Scientist: How does an antibody grip a surface that mixes small hydrophobic patches with charged side chains and exposed backbone? That is the problem at this site on a transcriptional regulator from Thermoprotei.

The target is: MGLVSSLSDKVAEVLSSKTRVKILKLLCEHGSLNISAIVRLTKLNHKVVKKGLQYLIEQGVIYEISLGRVKTYRLNPANPVARVIYELFTS

The starting antibody Fv, numbered sequentially along each chain, is: VH: QVQLQQPGAELVKPGASVKLSCKASGYTFTKYFMNWVKQRPGQGLEWIGNILERFDYTNYNERFKSKATLTVDTSSSTAYMQLSSLTSDDSAVYYCARLGIISPSYDYWGQGTLVTVSA VL: EIVMTQAAPSVPVTPGESVSISCRSSKSLSDSIVGSLLYWFLQRPGQSPQLLIYRVSNRASGVPDRFSGSGSGTAFTLRISRVEAEDVGVYYCLQLYSTRLTFGAGTKLELK

Predicted structure:
């Protein structure tokens, strides 16, 4: 038996935080959002949301789009972790 | 109930282009991947690519990048695949399909469009 | 790209026999949470493909229990016990592990 695939373990790790789950559910529902919208809709403070977004970007689950000064965030369908999460939330 | 409606046949000339349609009903099609699959007569299934409108995402099989272009029209819930510079090798049945990765409840196929390329 | 190989292009069968259809992938499809992302489809003559087996061994709704799937890593088997006339058609494996989906070339089940 080899080691467990990082895909499965990564999904579990990504979903282990309530903050990250809230962010991901919003992005799955709305497509993309800027940080102000995410803060408003999650009712979490800005620093908590920023930390959650940073983690999700570092893991390749979401990516950032810059439009001038405005930054929006979007799920990354090219990442298999993101695709599994998307299917779970879009039933 | 989920349905994917495709026209039955298209007759086209070599060198022309054709735009194949797949009309979705019974679900919010912009939320799900739409896949396109080629099957030449008596041959196997070949994945062409998919599109997910919600995230402005399109992915292609490398062999089809210069042949196929995938688009959607959200107002009519219709996915499109344009095939360019048609040759006899493009004569095939083309399916649209909604495919899940975890749950089988997402798996739906159109009936396919037979494209015939002849002079 | 993950290449899916079905070595047998056809398998002749007599009704009541049991048969196995093989599929191999060029890379491991294993995952500990969701299993291997390997599907089996049946395409009957003149019809669209229909899902038989998802994630190696799970039967889709309405699929008889004489169909079973097994395998892991790079080697997968669809087994059909007590083949019936309605089982005739072409069987395809499909991997969904990659963002670029790939089918096997198909194995045709034919009555003798």

Colleague: The heavy-chain CDR-H2 loop covers target Pro77 and Tyr86, CDR-H3 meets the helix bearing Arg83 and Glu87, and light-chain CDR-L1 reaches Leu7 and Ser8. All structures and binding effects here are computed, not measured.

Scientist: What happens with heavy-chain Tyr32→Trp + Arg54→Asp + Tyr106→Trp and light-chain Ser32→Ala?

Colleague: Computed binding drops sharply, and no reliable pose emerges. Arg54 originally hydrogen-bonds to the target's Cys28 and Glu29 backbone, which a short, acidic Asp probably cannot do. The bulky tryptophans may also matter. The start remains the working design.

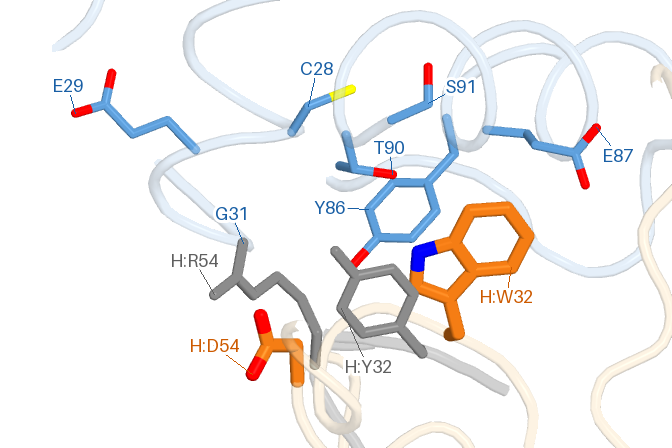
Heavy-chain Arg54→Asp + Tyr32→Trp near target Cys28, Glu29 and Thr90, with old side chains gray, new ones orange and target residues blue. The close-ups each come from a single predicted structure, whose polar contacts are dashed; the text follows the consensus of the predictions, so the two can differ.

Scientist: And heavy-chain Ile101→Leu, in CDR-H3?

Colleague: Computed binding holds level, so Ile stays. Leu keeps the contact with target Arg83 and the backbone hydrogen bond to Glu87, and adds Val84. The two hydrophobic isomers seem interchangeable here.

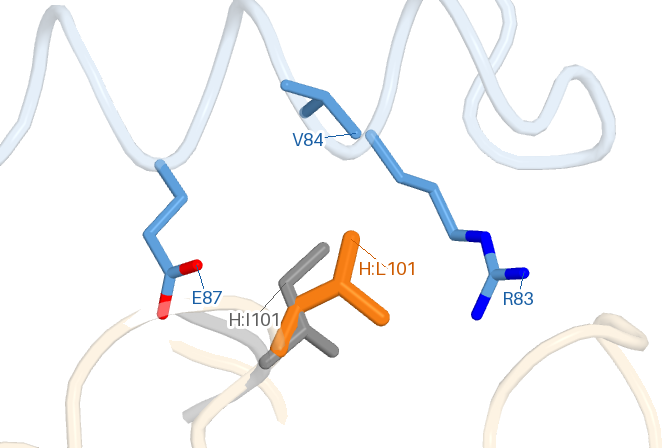
Heavy-chain Ile101→Leu beside target Arg83, Val84 and Glu87.

Scientist: What about heavy-chain Tyr106→Val, in the same loop?

Colleague: The predicted effect is neutral, and the mutation is set aside. Tyr rests against target Glu87, whereas Val only grazes it, suggesting the ring is dispensable in this design.

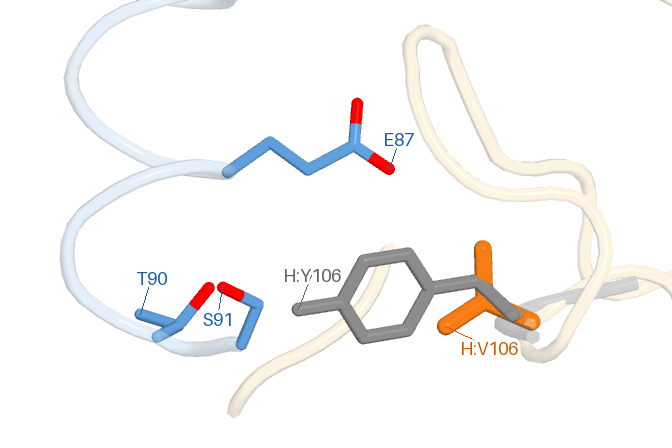
Heavy-chain Tyr106→Val near target Glu87, Thr90 and Ser91.

Scientist: The next round brings heavy-chain Phe33→Leu + Leu52→Val + Gly100→Leu.

Colleague: Its predicted effect is strongly negative, with no dependable pose. Shrinking Leu52 may uncover target Pro77 and Tyr86, while replacing Gly100, close to Glu87, may crowd CDR-H3. Those possibilities cannot be separated.

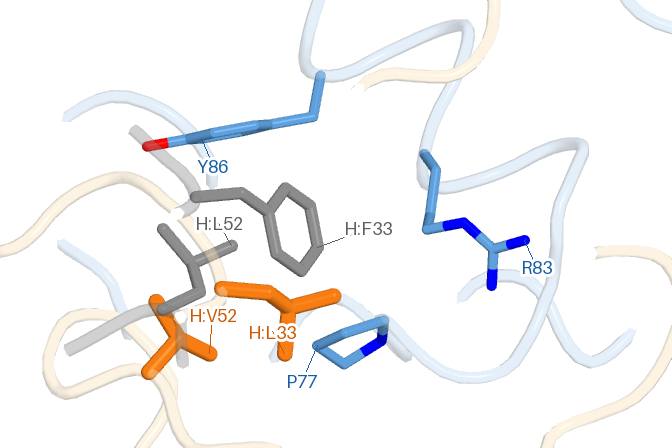
Heavy-chain Phe33→Leu + Leu52→Val near target Pro77, Arg83 and Tyr86.

Scientist: How does light-chain Thr99→Val fare, in CDR-L3?

Colleague: Computed binding goes up, making this the working design. Thr touches target Ala78 and Arg83; Val keeps both and adds Pro77. Exchanging a hydroxyl for a methyl plausibly suits this largely nonpolar patch. Nearby, the light-chain Leu96 backbone gains a hydrogen bond to Arg83.

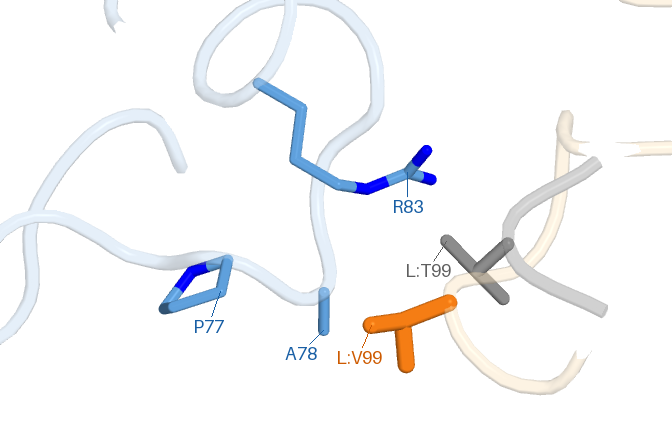
Light-chain Thr99→Val beside target Pro77, Ala78 and Arg83.

Scientist: Then heavy-chain Asp56→Glu + Tyr106→Asn with light-chain Ile33→Ala + Tyr97→Asp?

Colleague: Computed binding falls steeply, and the placement becomes uncertain. In the working design, Tyr97 lies against target Pro80 and Tyr106 hydrogen-bonds to Ser91. Putting a charge beside that proline could be costly, though any of the mutations might contribute.

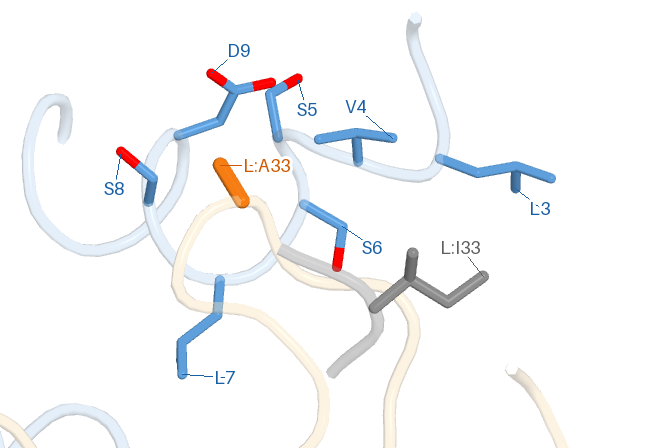
Light-chain Ile33→Ala near target Ser6, Leu7 and Ser8, laid onto the earlier pose.

Scientist: What of heavy-chain Ile101→Met + Tyr106→Ser and light-chain Val99→Thr?

Colleague: The predicted effect is heavily negative. Met101 keeps its backbone bond to target Glu87 but loses the packing there, Ser106 makes no lasting contact, and Thr99 gives up Pro77. Undoing the favorable Val probably explains part of the loss.

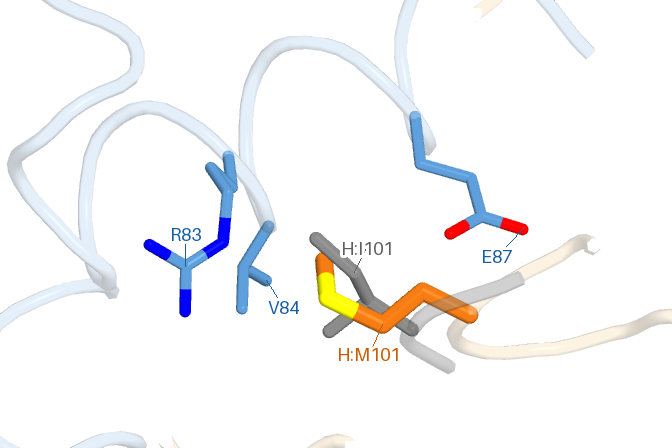
Heavy-chain Ile101→Met beside target Arg83, Val84 and Glu87.

Scientist: And heavy-chain Ile101→Lys + Tyr106→Phe, together with light-chain Tyr97→Phe + Ser98→Gly?

Colleague: Computed binding goes far down, leaving no trustworthy pose. Lys would put a positive charge where Ile meets target Val84 and the positive Arg83. Phe106 cannot hydrogen-bond to Ser91 as Tyr does, and Gly98 may loosen CDR-L3. No single cause is established.

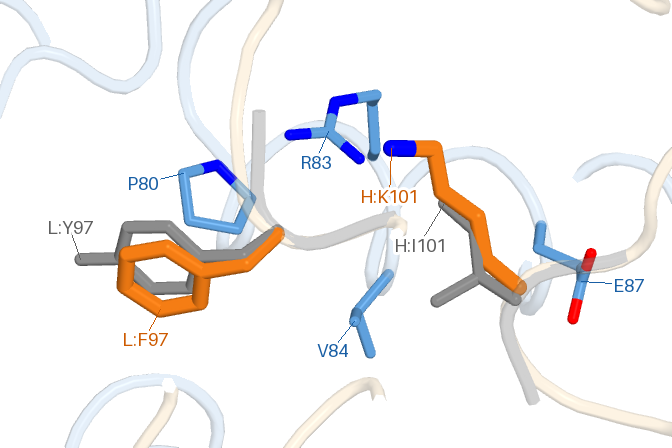
Heavy-chain Ile101→Lys and light-chain Tyr97→Phe near target Pro80, Arg83 and Val84, laid onto the earlier pose.

Scientist: What does heavy-chain Tyr57→Phe do in CDR-H2?

Colleague: Computed binding is essentially unchanged, so the working design stands. The ring still meets target Pro77 and also reaches Ala78. Its hydroxyl appears unnecessary.

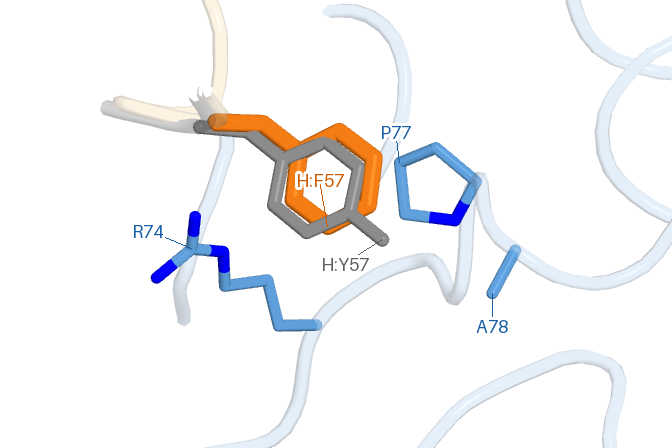
Heavy-chain Tyr57→Phe near target Arg74, Pro77 and Ala78.

Scientist: Now heavy-chain Phe33→Asn + Arg54→Leu + Gly100→Val, with light-chain Tyr97→Ser?

Colleague: This round has a large negative predicted effect and no credible pose. Small polar residues replace the rings covering target Pro77 and Pro80, Leu54 cannot make Arg's bond to the Cys28 backbone, and Gly100 gains bulk. The blame cannot be assigned.

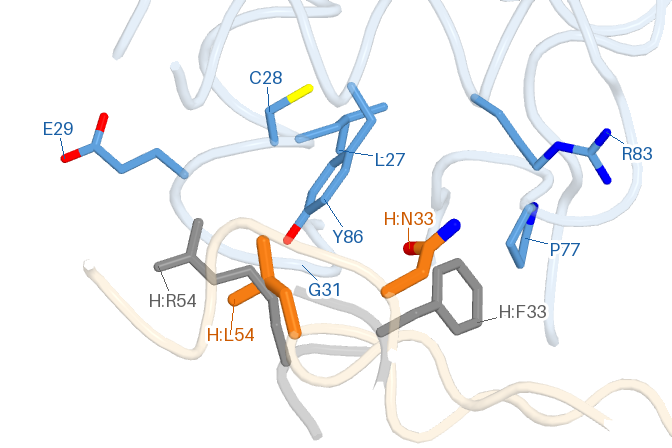
Heavy-chain Arg54→Leu + Phe33→Asn near target Cys28, Glu29 and Pro77.

Scientist: How about light-chain Ile33→Thr + Val34→Tyr + Tyr97→Phe?

Colleague: Computed binding goes down. Thr33 gains a hydrogen bond to target Ser8, but Tyr34 only skims that serine, and Phe97 loses Pro80 while keeping its backbone bond to Arg83. The new hydrogen bond apparently does not offset the other changes.

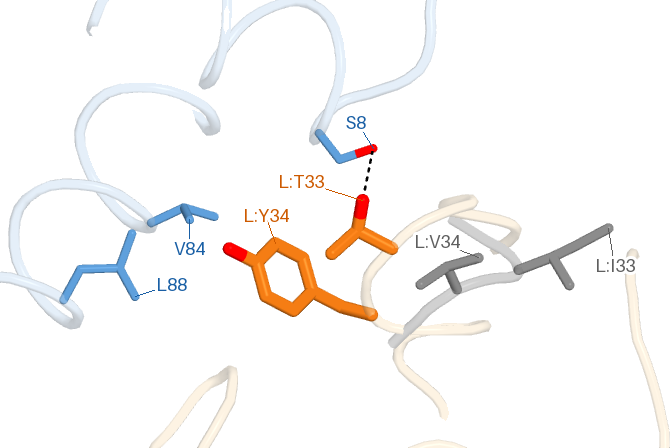
Light-chain Val34→Tyr + Ile33→Thr near target Ser8, Val84 and Leu88, with the old binder laid onto the new pose.

Scientist: What follows from heavy-chain Leu52→Phe + Tyr57→Phe + Ile102→Leu and light-chain Tyr97→Leu?

Colleague: The predicted effect is positive, and all four enter the working design. Leu52 has only been brushing target Tyr86; the larger Phe settles against both Tyr86 and Pro77. Phe57 adds Ala78. Leu102 preserves the contacts with Val84, Glu87 and Leu88, and Leu97 those with Pro80 and Arg83. Fuller coverage by Phe52 is a plausible explanation, but it is never tested alone.

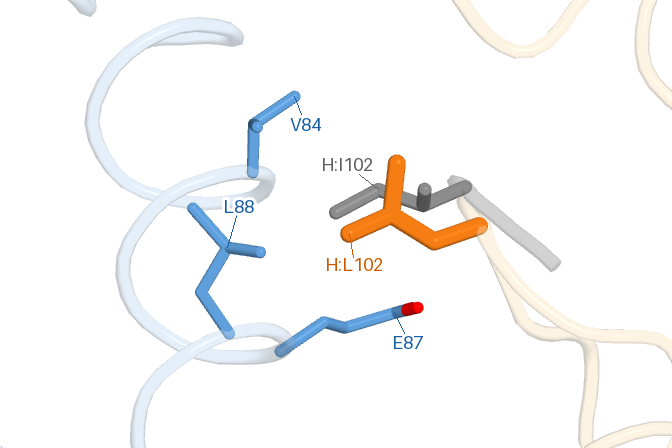
Heavy-chain Ile102→Leu beside target Val84, Glu87 and Leu88.

Scientist: Then heavy-chain Phe55→Trp + Gly100→Leu + Leu102→Gln, with light-chain Leu96→Val?

Colleague: Computed binding plunges, and the pose is unresolved. Phe55 nestles among target Gly31, Arg74, Leu75, Pro77 and Tyr86, where Trp may not fit. Gln102 brings an amide to hydrophobic Val84 and Leu88, and Gly100 is again replaced. Any of these could contribute.

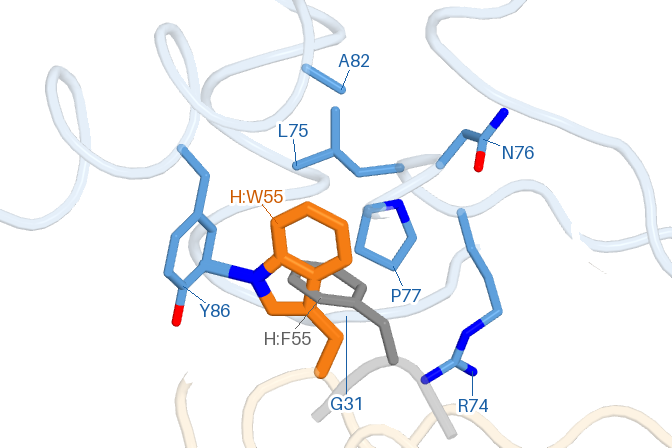
Heavy-chain Phe55→Trp among target Gly31, Arg74, Leu75, Pro77 and Tyr86.

Scientist: And heavy-chain Arg54→Leu + Ile101→Leu with light-chain Val34→Ile?

Colleague: Computed binding rises, so these join the working design. Leu54 gives up hydrogen bonds to the target's Cys28 and Glu29 backbone and lies against Gly31 and Tyr86, so those bonds are evidently not essential. Leu101 adds Val84, while the longer Ile34 extends from Ser8 to Leu7 and Val84. Better hydrophobic fit may explain the gain, although Leu101 alone is neutral in the earlier round.

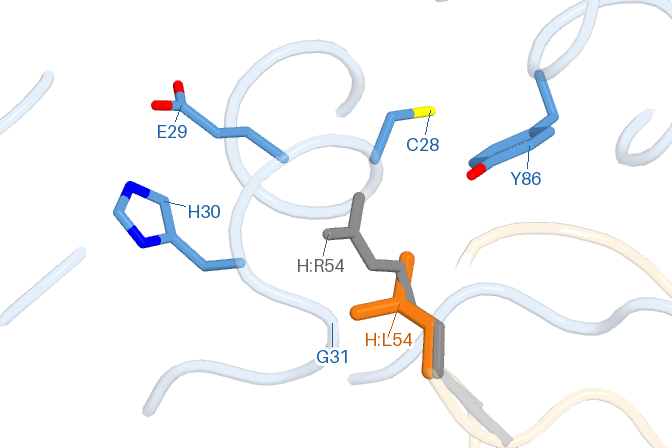
Heavy-chain Arg54→Leu near target Cys28, Glu29, Gly31 and Tyr86.

Scientist: What about heavy-chain Tyr32→Val + Phe57→Ala + Leu102→Ser and light-chain Asp31→Ser?

Colleague: The predicted effect is sharply negative, with no convincing placement. Every side chain shrinks, probably sacrificing Phe57's cover of target Pro77 and Ala78, Leu102's contact with Leu88, and Asp31's hydrogen-bond network with Ser6, Leu7 and Ser8.

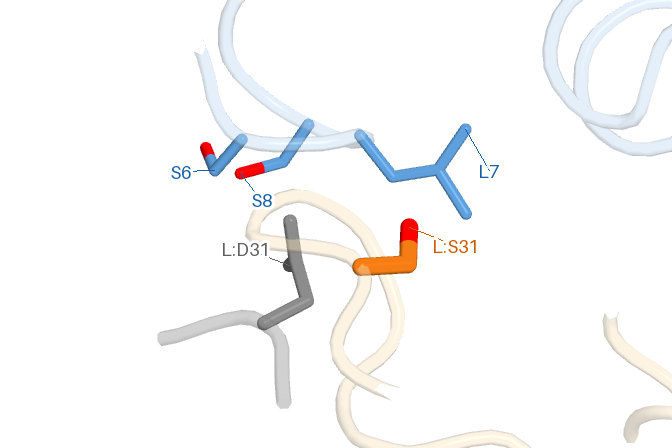
Light-chain Asp31→Ser beside target Ser6, Leu7 and Ser8, laid onto the earlier pose.

Scientist: Which design comes out best overall?

Colleague: The one carrying heavy-chain Leu52→Phe + Arg54→Leu + Tyr57→Phe + Ile101→Leu + Ile102→Leu and light-chain Val34→Ile + Tyr97→Leu + Thr99→Val. Its computed binding is far above the start's, and its interface is confidently predicted.

Its sequence is: VH: QVQLQQPGAELVKPGASVKLSCKASGYTFTKYFMNWVKQRPGQGLEWIGNIFELFDFTNYNERFKSKATLTVDTSSSTAYMQLSSLTSDDSAVYYCARLGLLSPSYDYWGQGTLVTVSA VL: EIVMTQAAPSVPVTPGESVSISCRSSKSLSDSIIGSLLYWFLQRPGQSPQLLIYRVSNRASGVPDRFSGSGSGTAFTLRISRVEAEDVGVYYCLQLLSVRLTFGAGTKLELK

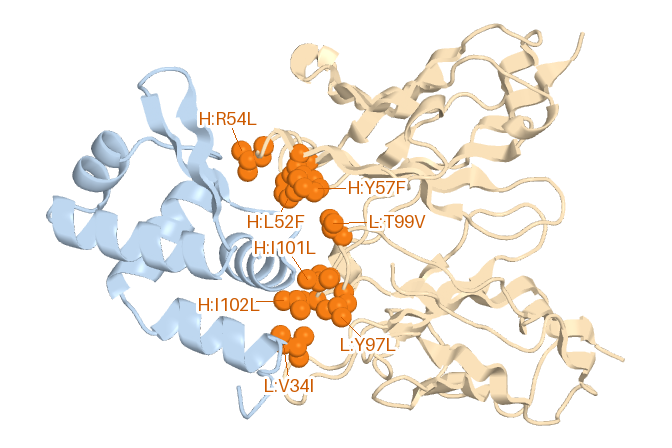
The final complex, with the target pale blue, the binder pale orange and side chains that differ from the start as orange spheres.

Scientist: So what does this target want from a binder?

Colleague: The predictions favor hydrophobic cover around target Pro77, Ala78 and Tyr86: Phe at heavy-chain 33, 52, 55 and 57, Leu at heavy-chain 54, and Val at light-chain 99, the only gain traced to a single mutation. Along the target's Pro80 to Leu88 stretch, they favor Leu or Ile at heavy-chain 101 and 102, Ile at light-chain 34 and Leu at light-chain 97.

Polar contacts anchor that packing. Target Glu87 bonds to the backbone of heavy-chain 101 and 102, and Arg83 to that of light-chain 96 and 97. Heavy-chain Asp56 forms a salt bridge with target Arg74, and light-chain Asp31 hydrogen-bonds around Ser8.

The predictions disfavor putting small, polar or charged residues on the hydrophobic patches, enlarging heavy-chain Phe55, or replacing heavy-chain Gly100, though these cautions rest on combined mutations.